# Shaping a helical minibinder against a Fur family regulator

The target is a Fur family transcriptional regulator from Eubacteriales.

Target sequence: MDLETYLRKSNIKITKGRLNILQILLNSEDALSVDYIYEQCRKKELPIDLSTVYRTMDMFENKSLVDKFDLGDGKYNYKLKKEIHKHTLECCLCHKEVEIDCPMVQIEQIIKNKTGFTLMEHELKIKGVCDECKSASK

Starting binder, with 71 residues and three helices: GLSDEALKKMLKKMKGFDKEAIKRFFEEMIRYLERLERALERRGTKEAREVIEIIREYIRVMREFMREHLN

Predicted starting complex, target first:
Amino acid sequence: MDLETYLRKSNIKITKGRLNILQILLNSEDALSVDYIYEQCRKKELPIDLSTVYRTMDMFENKSLVDKFDLGDGKYNYKLKKEIHKHTLECCLCHKEVEIDCPMVQIEQIIKNKTGFTLMEHELKIKGVCDECKSASK
Amino acid sequence: GLSDEALKKMLKKMKGFDKEAIKRFFEEMIRYLERLERALERRGTKEAREVIEIIREYIRVMREFMREHLN
Repeated sequence: MDLETYLRKSNIKITKGRLNILQILLNSEDALSVDYIYEQCRKKELPIDLSTVYRTMDMFENKSLVDKFDLGDGKYNYKLKKEIHKHTLECCLCHKEVEIDCPMVQIEQIIKNKTGFTLMEHELKIKGVCDECKSASK
Repeated sequence: GLSDEALKKMLKKMKGFDKEAIKRFFEEMIRYLERLERALERRGTKEAREVIEIIREYIRVMREFMREHLN
């Protein structure tokens, strides 16, 4: 994954801090708290304060780069959205695709945190016919 | 939890496709949740039962949404 391209597609100005936070999220299989992310930034000697990490995570969530989870421990945790939870509807004729955000990511993280049960990754792809290909009479 | 707004947003993204494809998409998501429910039932722990209730609520909300918007 090219993290600079990821930020550009989201209209987010590239900074060293933002790239490093994304890398920390990418390297983790678990949802991470802001405190944990900050600690990892400190270990890398990145000059970023805790308030900046909070603001960055709020921005990433608003821009749909991360999923935000309430895991019942009184604080939010964040996980990078990954393409392997990609759910699409594809037209059989013109092959246009529509990507649908996966509502299961939060459930899967809750299951792992509460039970230790790790779910297999999944992908849903449904084929249909779009209205444009179905009829040109209008 | 799973909100009516989130489901409406999903539907809006799919509105340019035939209704049966959209129904199959929601049905497959429900089938996935049902598989998760069965797997958690086999564990039998208090924590698993708590999550099962959340999954059942997701399924209920999705089914009601389909009745209101896809029938």

The site combines target strands carrying Leu89, Ile100, Leu124 and Ile126 with a helix carrying Met104, Ile107 and Ile111. The target's Pro103 leads into that helix, and its acidic Asp101, Glu108 and Glu121 lie alongside this largely nonpolar surface. The binder meets it with all three helices and the loop after helix 1.

All structures and binding outcomes here come from a prediction model, and none has been measured in an experiment. Each design adds mutations to the running best, which begins as the starting binder.

## Design 1: position 13

Mutating lysine 13 to glutamate in helix 1 leaves predicted binding essentially unchanged. The lysine rests against target Ile100 and forms a salt bridge with target Asp101, whereas glutamate puts a negative charge beside that aspartate. The reversal costs surprisingly little, suggesting that the bridge is dispensable. The starting binder remains the running best.

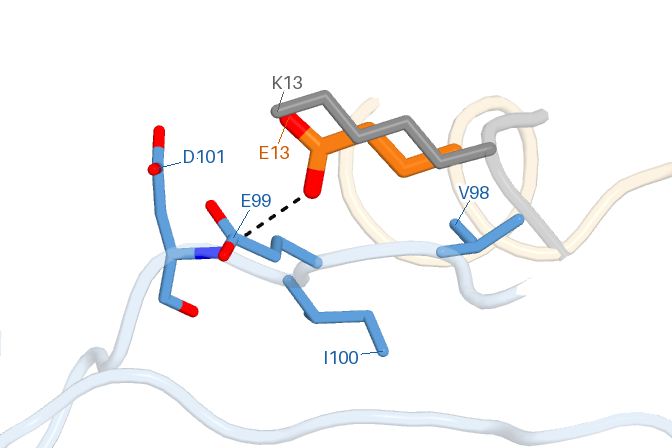
Lysine 13 to glutamate, with the old side chain in gray, the new one in orange, and target residues including Ile100 and Asp101 in blue. Dashes in these pictures mark polar contacts in a single prediction; the discussion ignores those that don't recur across predictions.

## Design 2: positions 13 and 36

Lysine 13 to glutamate, paired with leucine 36 to arginine, performs about the same as the running best in silico. Binder Glu13 hydrogen bonds to the backbone of target Asp101, although their charges remain close. In helix 2, position 36 trades contact with target Leu119 for a salt bridge to the target's Glu108 and contact with its Ile111 and Phe117. Gains and losses may cancel, and neither mutation is kept.

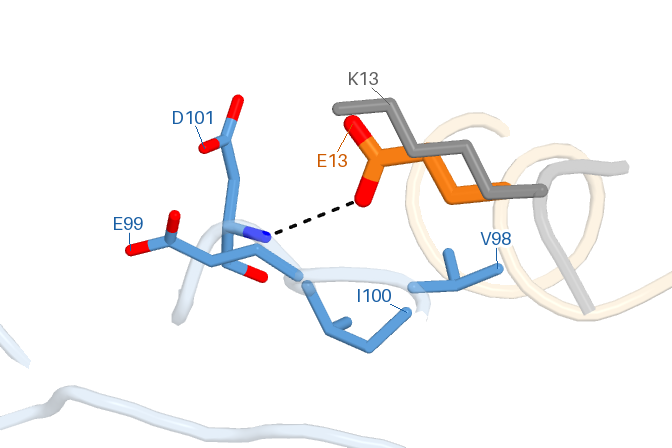
Lysine 13 to glutamate beside target residues Val98 through Asp101.

## Design 3: positions 10 and 62

With methionine 10 to proline and methionine 62 to tryptophan, predicted binding is improved. In helix 3, binder Met62 only grazes target Pro103, but the broad tryptophan ring lies against both that proline and target Met104. Position 10 shifts from target Ile100 to Asp101 while staying on Pro103, and the binder's Ala6 and Lys9 also settle against this stretch.

Better coverage around target Pro103 is a plausible explanation, though either mutation could be responsible. Both enter the new running best.

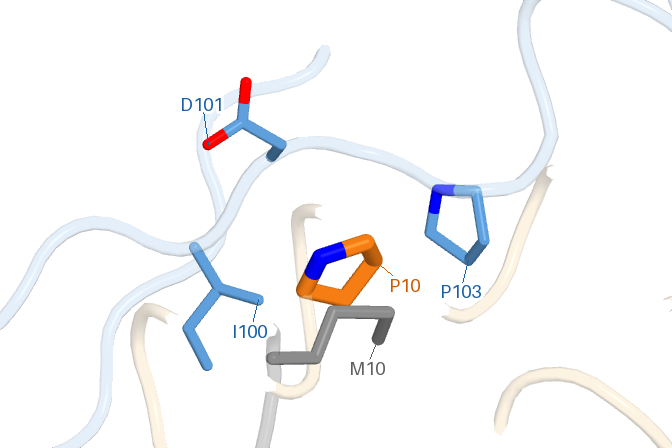
Methionine 10 to proline near target Ile100, Asp101 and Pro103.

## Design 4: position 14

Methionine 14 to tyrosine is strongly disfavored by the calculation. This helix 1 methionine nestles against target Leu89 and Ile100. Tyrosine keeps the isoleucine contact and hydrogen bonds to the backbone of target Asp101, but loses the leucine, while binder Ala6 and Lys9 lose their contacts. A rigid ring probably fits this spot less well than a flexible chain, and the methionine stays.

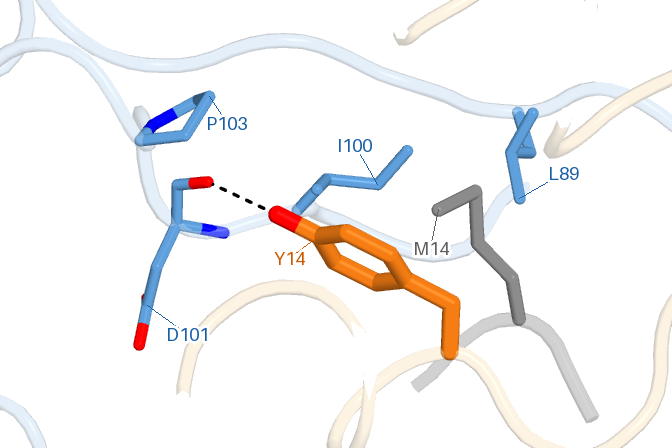
Methionine 14 to tyrosine among target Leu89, Ile100, Asp101 and Pro103.

## Design 5: positions 33 and 54

Combining leucine 33 to phenylalanine with isoleucine 54 to serine is expected to reduce affinity. In helix 2, phenylalanine reaches the same target residues as leucine, Met104 and Ile107. In helix 3, the small, polar serine nearly loses touch with target Ile107. Binder Trp62 also leaves target Met104. Lost nonpolar contact or crowding by the new ring could be to blame, and both mutations are dropped.

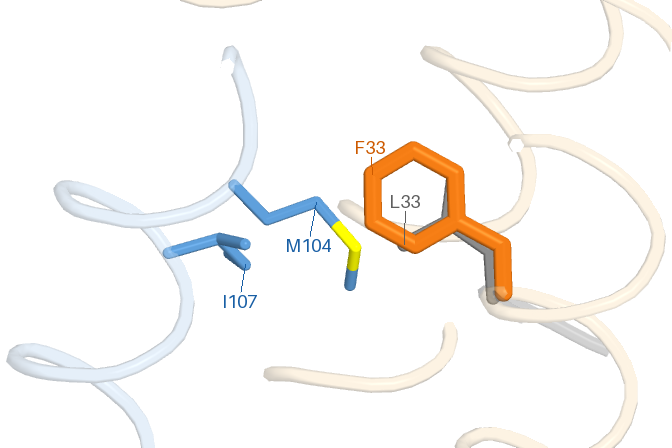
Leucine 33 to phenylalanine beside target Met104 and Ile107.

## Design 6: positions 48 and 55

The design with alanine 48 to glycine and isoleucine 55 to tryptophan underperforms the running best in silico. Tryptophan contacts target Ile111 and Leu119 in place of Ile107, and glycine gives up a faint contact with target Thr115. Some contacts form elsewhere, but binder Ala6 and Pro10 come off target Pro103. The bulky ring may shift the binder, or glycine may loosen helix 3, where both mutations sit. Neither is carried forward.

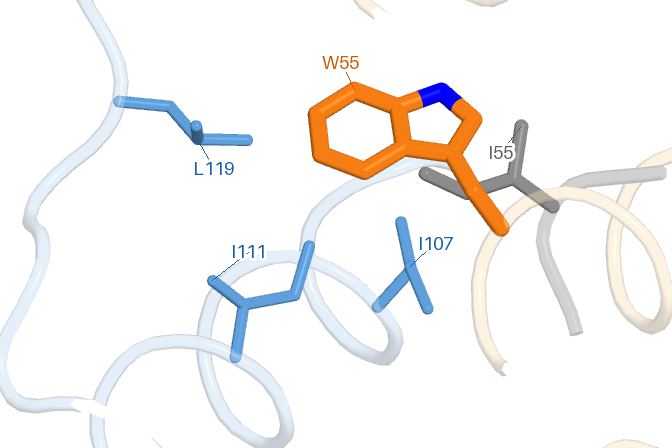
Isoleucine 55 to tryptophan with target Ile107, Ile111 and Leu119.

## Design 7: positions 47 and 58

After glutamate 47 to tyrosine and tyrosine 58 to valine, both in helix 3, the binder is predicted to bind much more weakly. Position 47 only skims target Lys114 and Thr115 with either side chain. The clearer change is at 58, where valine hardly reaches target Ile107, the tyrosine's partner. Binder Ile55 loses that partner too. Uncovering it may explain the result, though the mutations are not tested separately. Both are discarded.

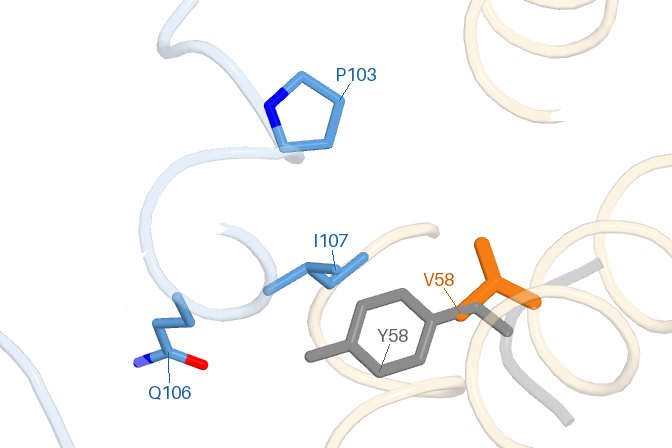
Tyrosine 58 to valine near target Pro103, Gln106 and Ile107.

## Design 8: position 17

Phenylalanine 17 to aspartate sharply reduces predicted binding. From the binder's loop, the phenylalanine fills a niche lined by target residues including Leu89, Cys91, Val98, Gly128 and Cys130. With aspartate, the model cannot place the binder reliably. A short, charged side chain is presumably a poor substitute for a ring in such nonpolar surroundings, and the running best stands.

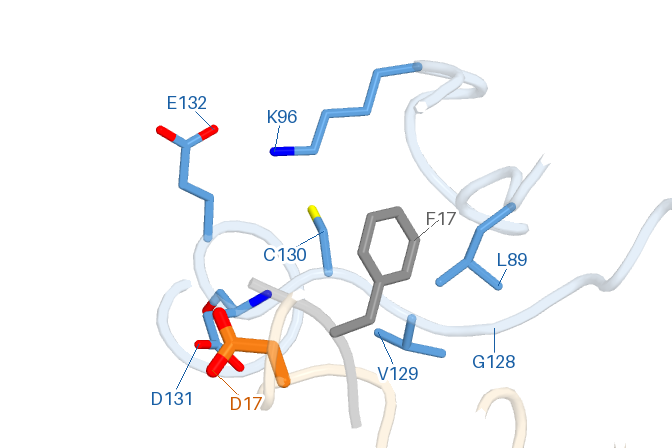
Phenylalanine 17 to aspartate, with the variant laid onto the earlier pose near target Leu89, Gly128 and Cys130.

## Design 9: positions 17 and 32

Phenylalanine 17 to glutamate together with tyrosine 32 to glutamine underperforms by a wide margin in silico. The pair removes the loop's ring and a helix 2 ring that contacts target Met104 and His122. The resulting complex is too uncertain for new contacts to be read. Design 8 suggests that an acid at 17 could be enough to cause this, leaving the glutamine's effect unknown. Neither is kept.

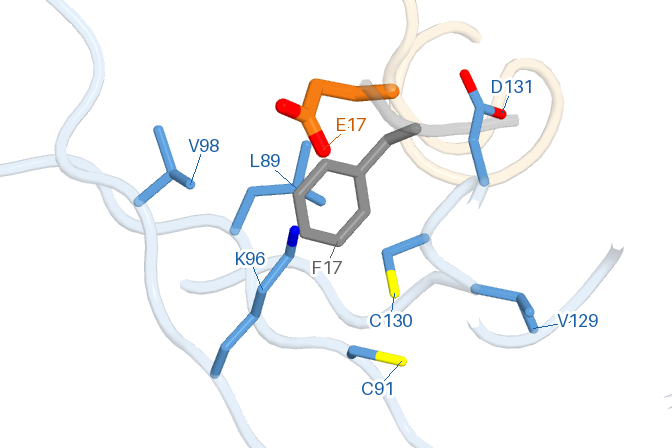
Phenylalanine 17 to glutamate, with the variant superimposed on the earlier pose beside target Leu89, Cys91 and Val98.

## Design 10: positions 9 and 16

The calculation strongly disfavors lysine 9 to tyrosine combined with glycine 16 to isoleucine. In helix 1, tyrosine loses the lysine's contact with target Asp101. In the loop, isoleucine preserves the backbone hydrogen bond to target Asp131, though neighboring binder Phe17 loses target Lys96. Glycine permits backbone shapes that isoleucine resists, so loop strain is possible, but the contacts alone do not explain so large a drop. Both mutations are set aside.

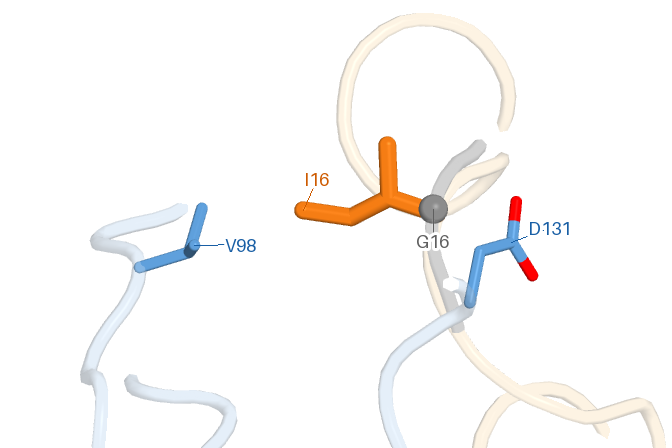
Glycine 16 to isoleucine with target Val98 and Asp131.

## Design 11: positions 9 and 25

Lysine 9 to arginine plus phenylalanine 25 to methionine is expected to reduce affinity greatly. Arginine makes only glancing contact with target Asp101. In helix 2, methionine retains the ring's contacts with target His87, Ile100, Leu124 and Ile126 but misses Pro103. A slender chain may fill this broad patch less completely, although the arginine could contribute too. The running best is unchanged.

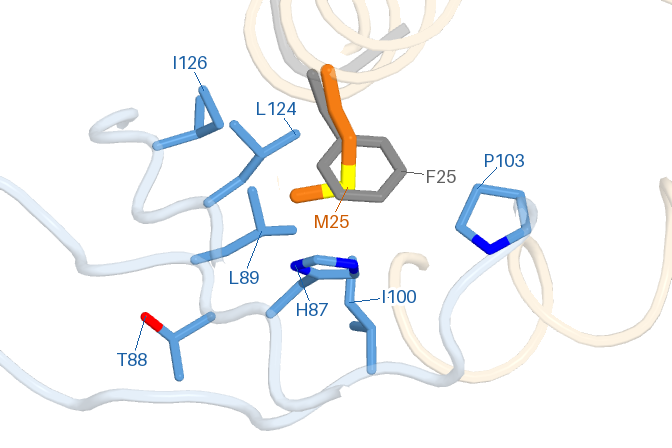
Phenylalanine 25 to methionine amid target His87, Ile100, Pro103, Leu124 and Ile126.

## Design 12: positions 13 and 36

Lysine 13 to glutamate and leucine 36 to arginine, now added to the binder carrying Pro10 and Trp62, outperform the running best in silico. As in Design 2, binder Glu13 hydrogen bonds to the backbone of target Asp101, and binder Arg36 leaves target Leu119 and pairs with target Glu108. This time, binder Lys9 takes over the salt bridge to target Asp101, and binder Leu7 meets target Pro103 as Pro10 leaves it.

The earlier mutations may position helix 1 to benefit from a pair that is neutral without them. Both new mutations are carried forward.

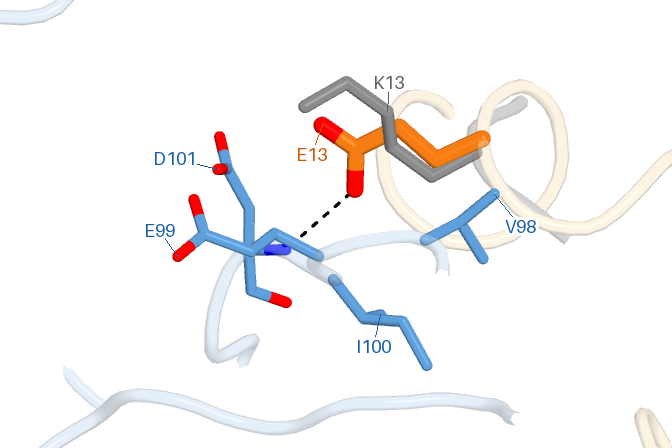
Lysine 13 to glutamate alongside target Val98, Glu99, Ile100 and Asp101.

## Design 13: positions 17 and 25

With phenylalanine 17 to valine and phenylalanine 25 to tryptophan, predicted binding is greatly reduced. Both original rings sit against the target's strands, and after their replacement no dependable binding arrangement emerges. Valine may be too small for the niche by target Leu89 and Val98, or tryptophan too large for the patch by target Ile100 and Leu124. Both phenylalanines stay.

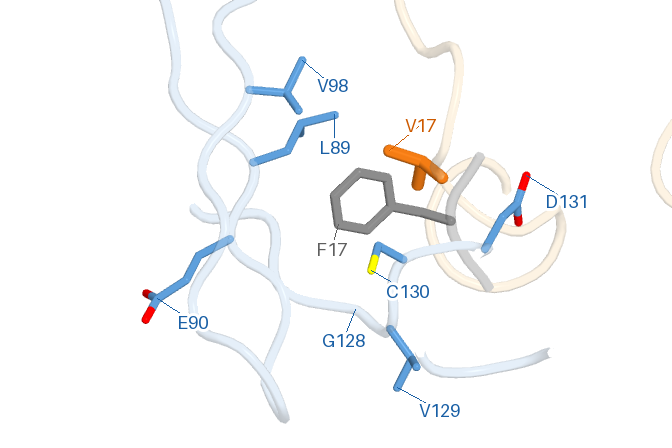
Phenylalanine 17 to valine near target Leu89, Val98 and Cys130.

## Design 14: position 32

Tyrosine 32 to arginine is expected to enhance affinity. The tyrosine hydrogen bonds to target Glu108 and the backbone of target Met120. Arginine keeps the contact with target Met104, but instead forms a salt bridge with target Glu121 and a hydrogen bond to the backbone of target His122. Binder Arg35 also pairs with that glutamate.

A long chain with a positive tip seems to suit this border between nonpolar and acidic surface, even though binder Glu28 now sits near the same negative charge. This design becomes the running best.

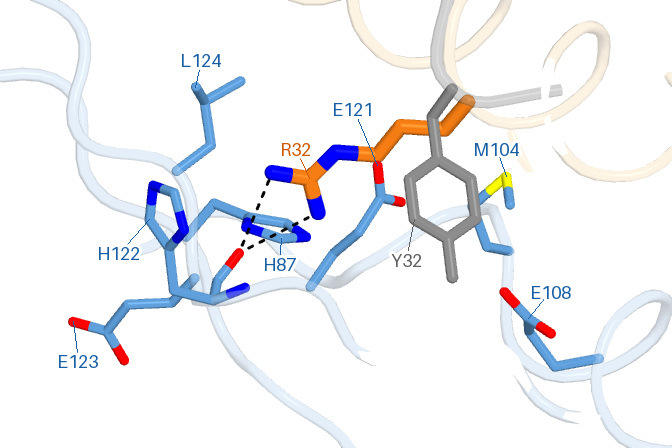
Tyrosine 32 to arginine among target Met104, Glu108, Glu121 and His122.

## Design 15: positions 36 and 62

A binder with arginine 36 to leucine and tryptophan 62 to leucine is predicted to bind more weakly. Its Leu36 contacts target Ile111, Phe117 and Leu119 but cannot keep the arginine's salt bridges to target Glu108 and Glu121. Its Leu62 loses the tryptophan's hold on target Pro103 and Met104. Either loss could matter, and neither mutation is kept.

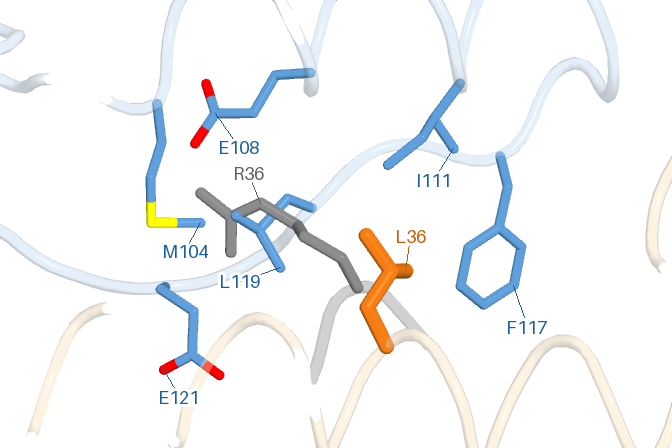
Arginine 36 to leucine with target Glu108, Ile111, Phe117, Leu119 and Glu121.

## Design 16: positions 17 and 35

Phenylalanine 17 to leucine, joined by arginine 35 to tyrosine, is heavily disfavored by the calculation. Leucine reaches only target Leu89 and Val98, leaving the rest of the niche untouched. In helix 2, tyrosine exchanges the salt bridge to target Glu121 for contact with target Leu119. Being nonpolar may not be enough at 17, though the lost bridge clouds that reading. Both mutations are dropped.

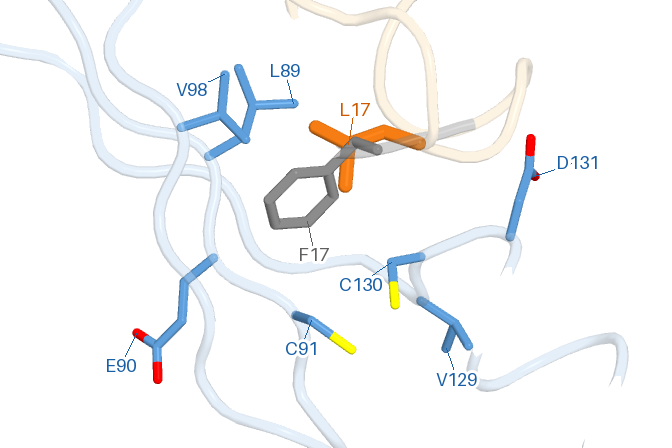
Phenylalanine 17 to leucine beside target Leu89, Cys91, Val98 and Cys130.

## Design 17: position 15

Lysine 15 to alanine makes little difference to predicted binding. At the end of helix 1, either side chain only brushes target Asp131, so there is probably little to lose by shortening it. The running best keeps its lysine.

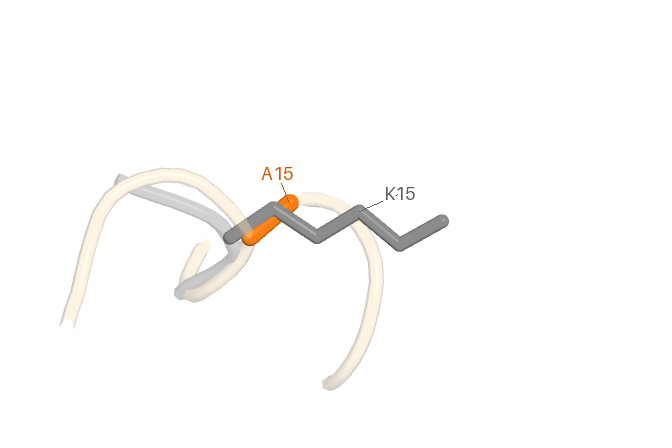
Lysine 15 to alanine, with the old binder laid onto the new pose and no target residue close enough to draw.

## Design 18: position 9

Lysine 9 to asparagine comes out about level with the running best in silico. The shorter, neutral side chain gives up the salt bridge to target Asp101, while binder Pro10 regains contact with target Pro103. That contact may compensate, or the bridge may be worth little. The mutation is not adopted.

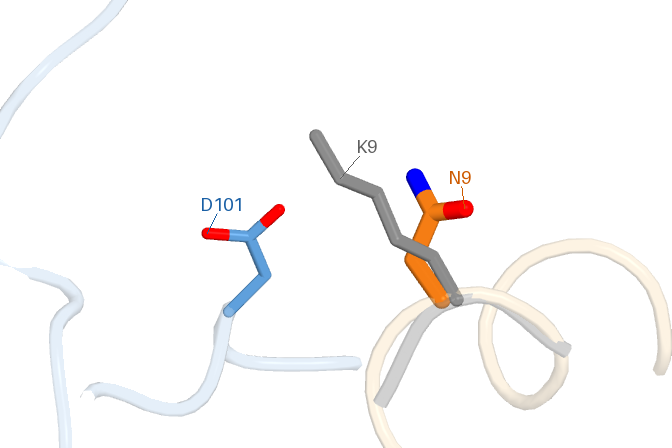
Lysine 9 to asparagine near target Asp101, with the old binder laid onto the new pose.

## The overall best

Design 14 is the overall best, with a confidently modelled interface and much better predicted binding than the start. It carries methionine 10 to proline, lysine 13 to glutamate, tyrosine 32 to arginine, leucine 36 to arginine and methionine 62 to tryptophan.

Final sequence: GLSDEALKKPLKEMKGFDKEAIKRFFEEMIRRLERRERALERRGTKEAREVIEIIREYIRVWREFMREHLN

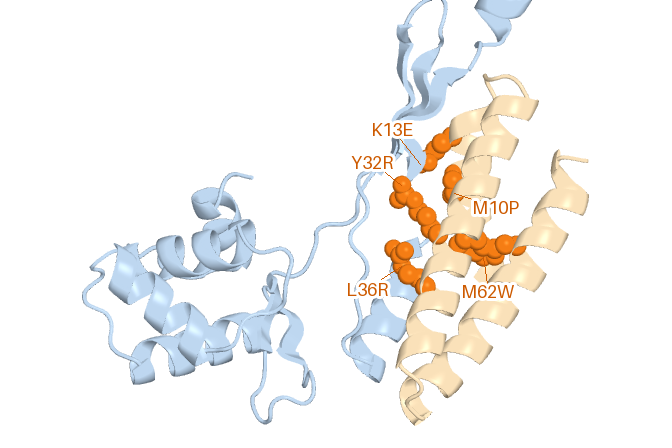
The final complex, with the target in pale blue, the binder in pale orange and the side chains that differ from the start as orange spheres.

## What this target wants from a binder

The predictions favor closely fitted nonpolar side chains on the target's strands: phenylalanine at binder positions 17 and 25, and methionine at 14. Every design that replaces Phe17 fares far worse, although only aspartate is tested alone. On either side of that ring, binder Gly16 and Asp18 make backbone hydrogen bonds to target Asp131 and Val129.

Around target Pro103 and the helix that follows, the favored design has large rings at binder positions 58 and 62, supported by its Leu33 and Ile55. Facing target Glu108 and Glu121, it has arginines at 32, 35 and 36, with the clearest evidence for 32. Binder Pro10 and Trp62 are supported only as a pair, as are Glu13 and Arg36, whose predicted benefit appears only once the first pair is present. The binder's lysines at 9, 13 and 15 each tolerate a single substitution that removes their positive charge.

The predictions argue against an acid at 17 or a tyrosine at 14. Less directly, since the evidence comes from paired mutations, they also caution against shrinking the rings at 17, 25, 58 or 62, replacing the loop glycine with a branched residue, and adding bulk at 25, 33 or 55.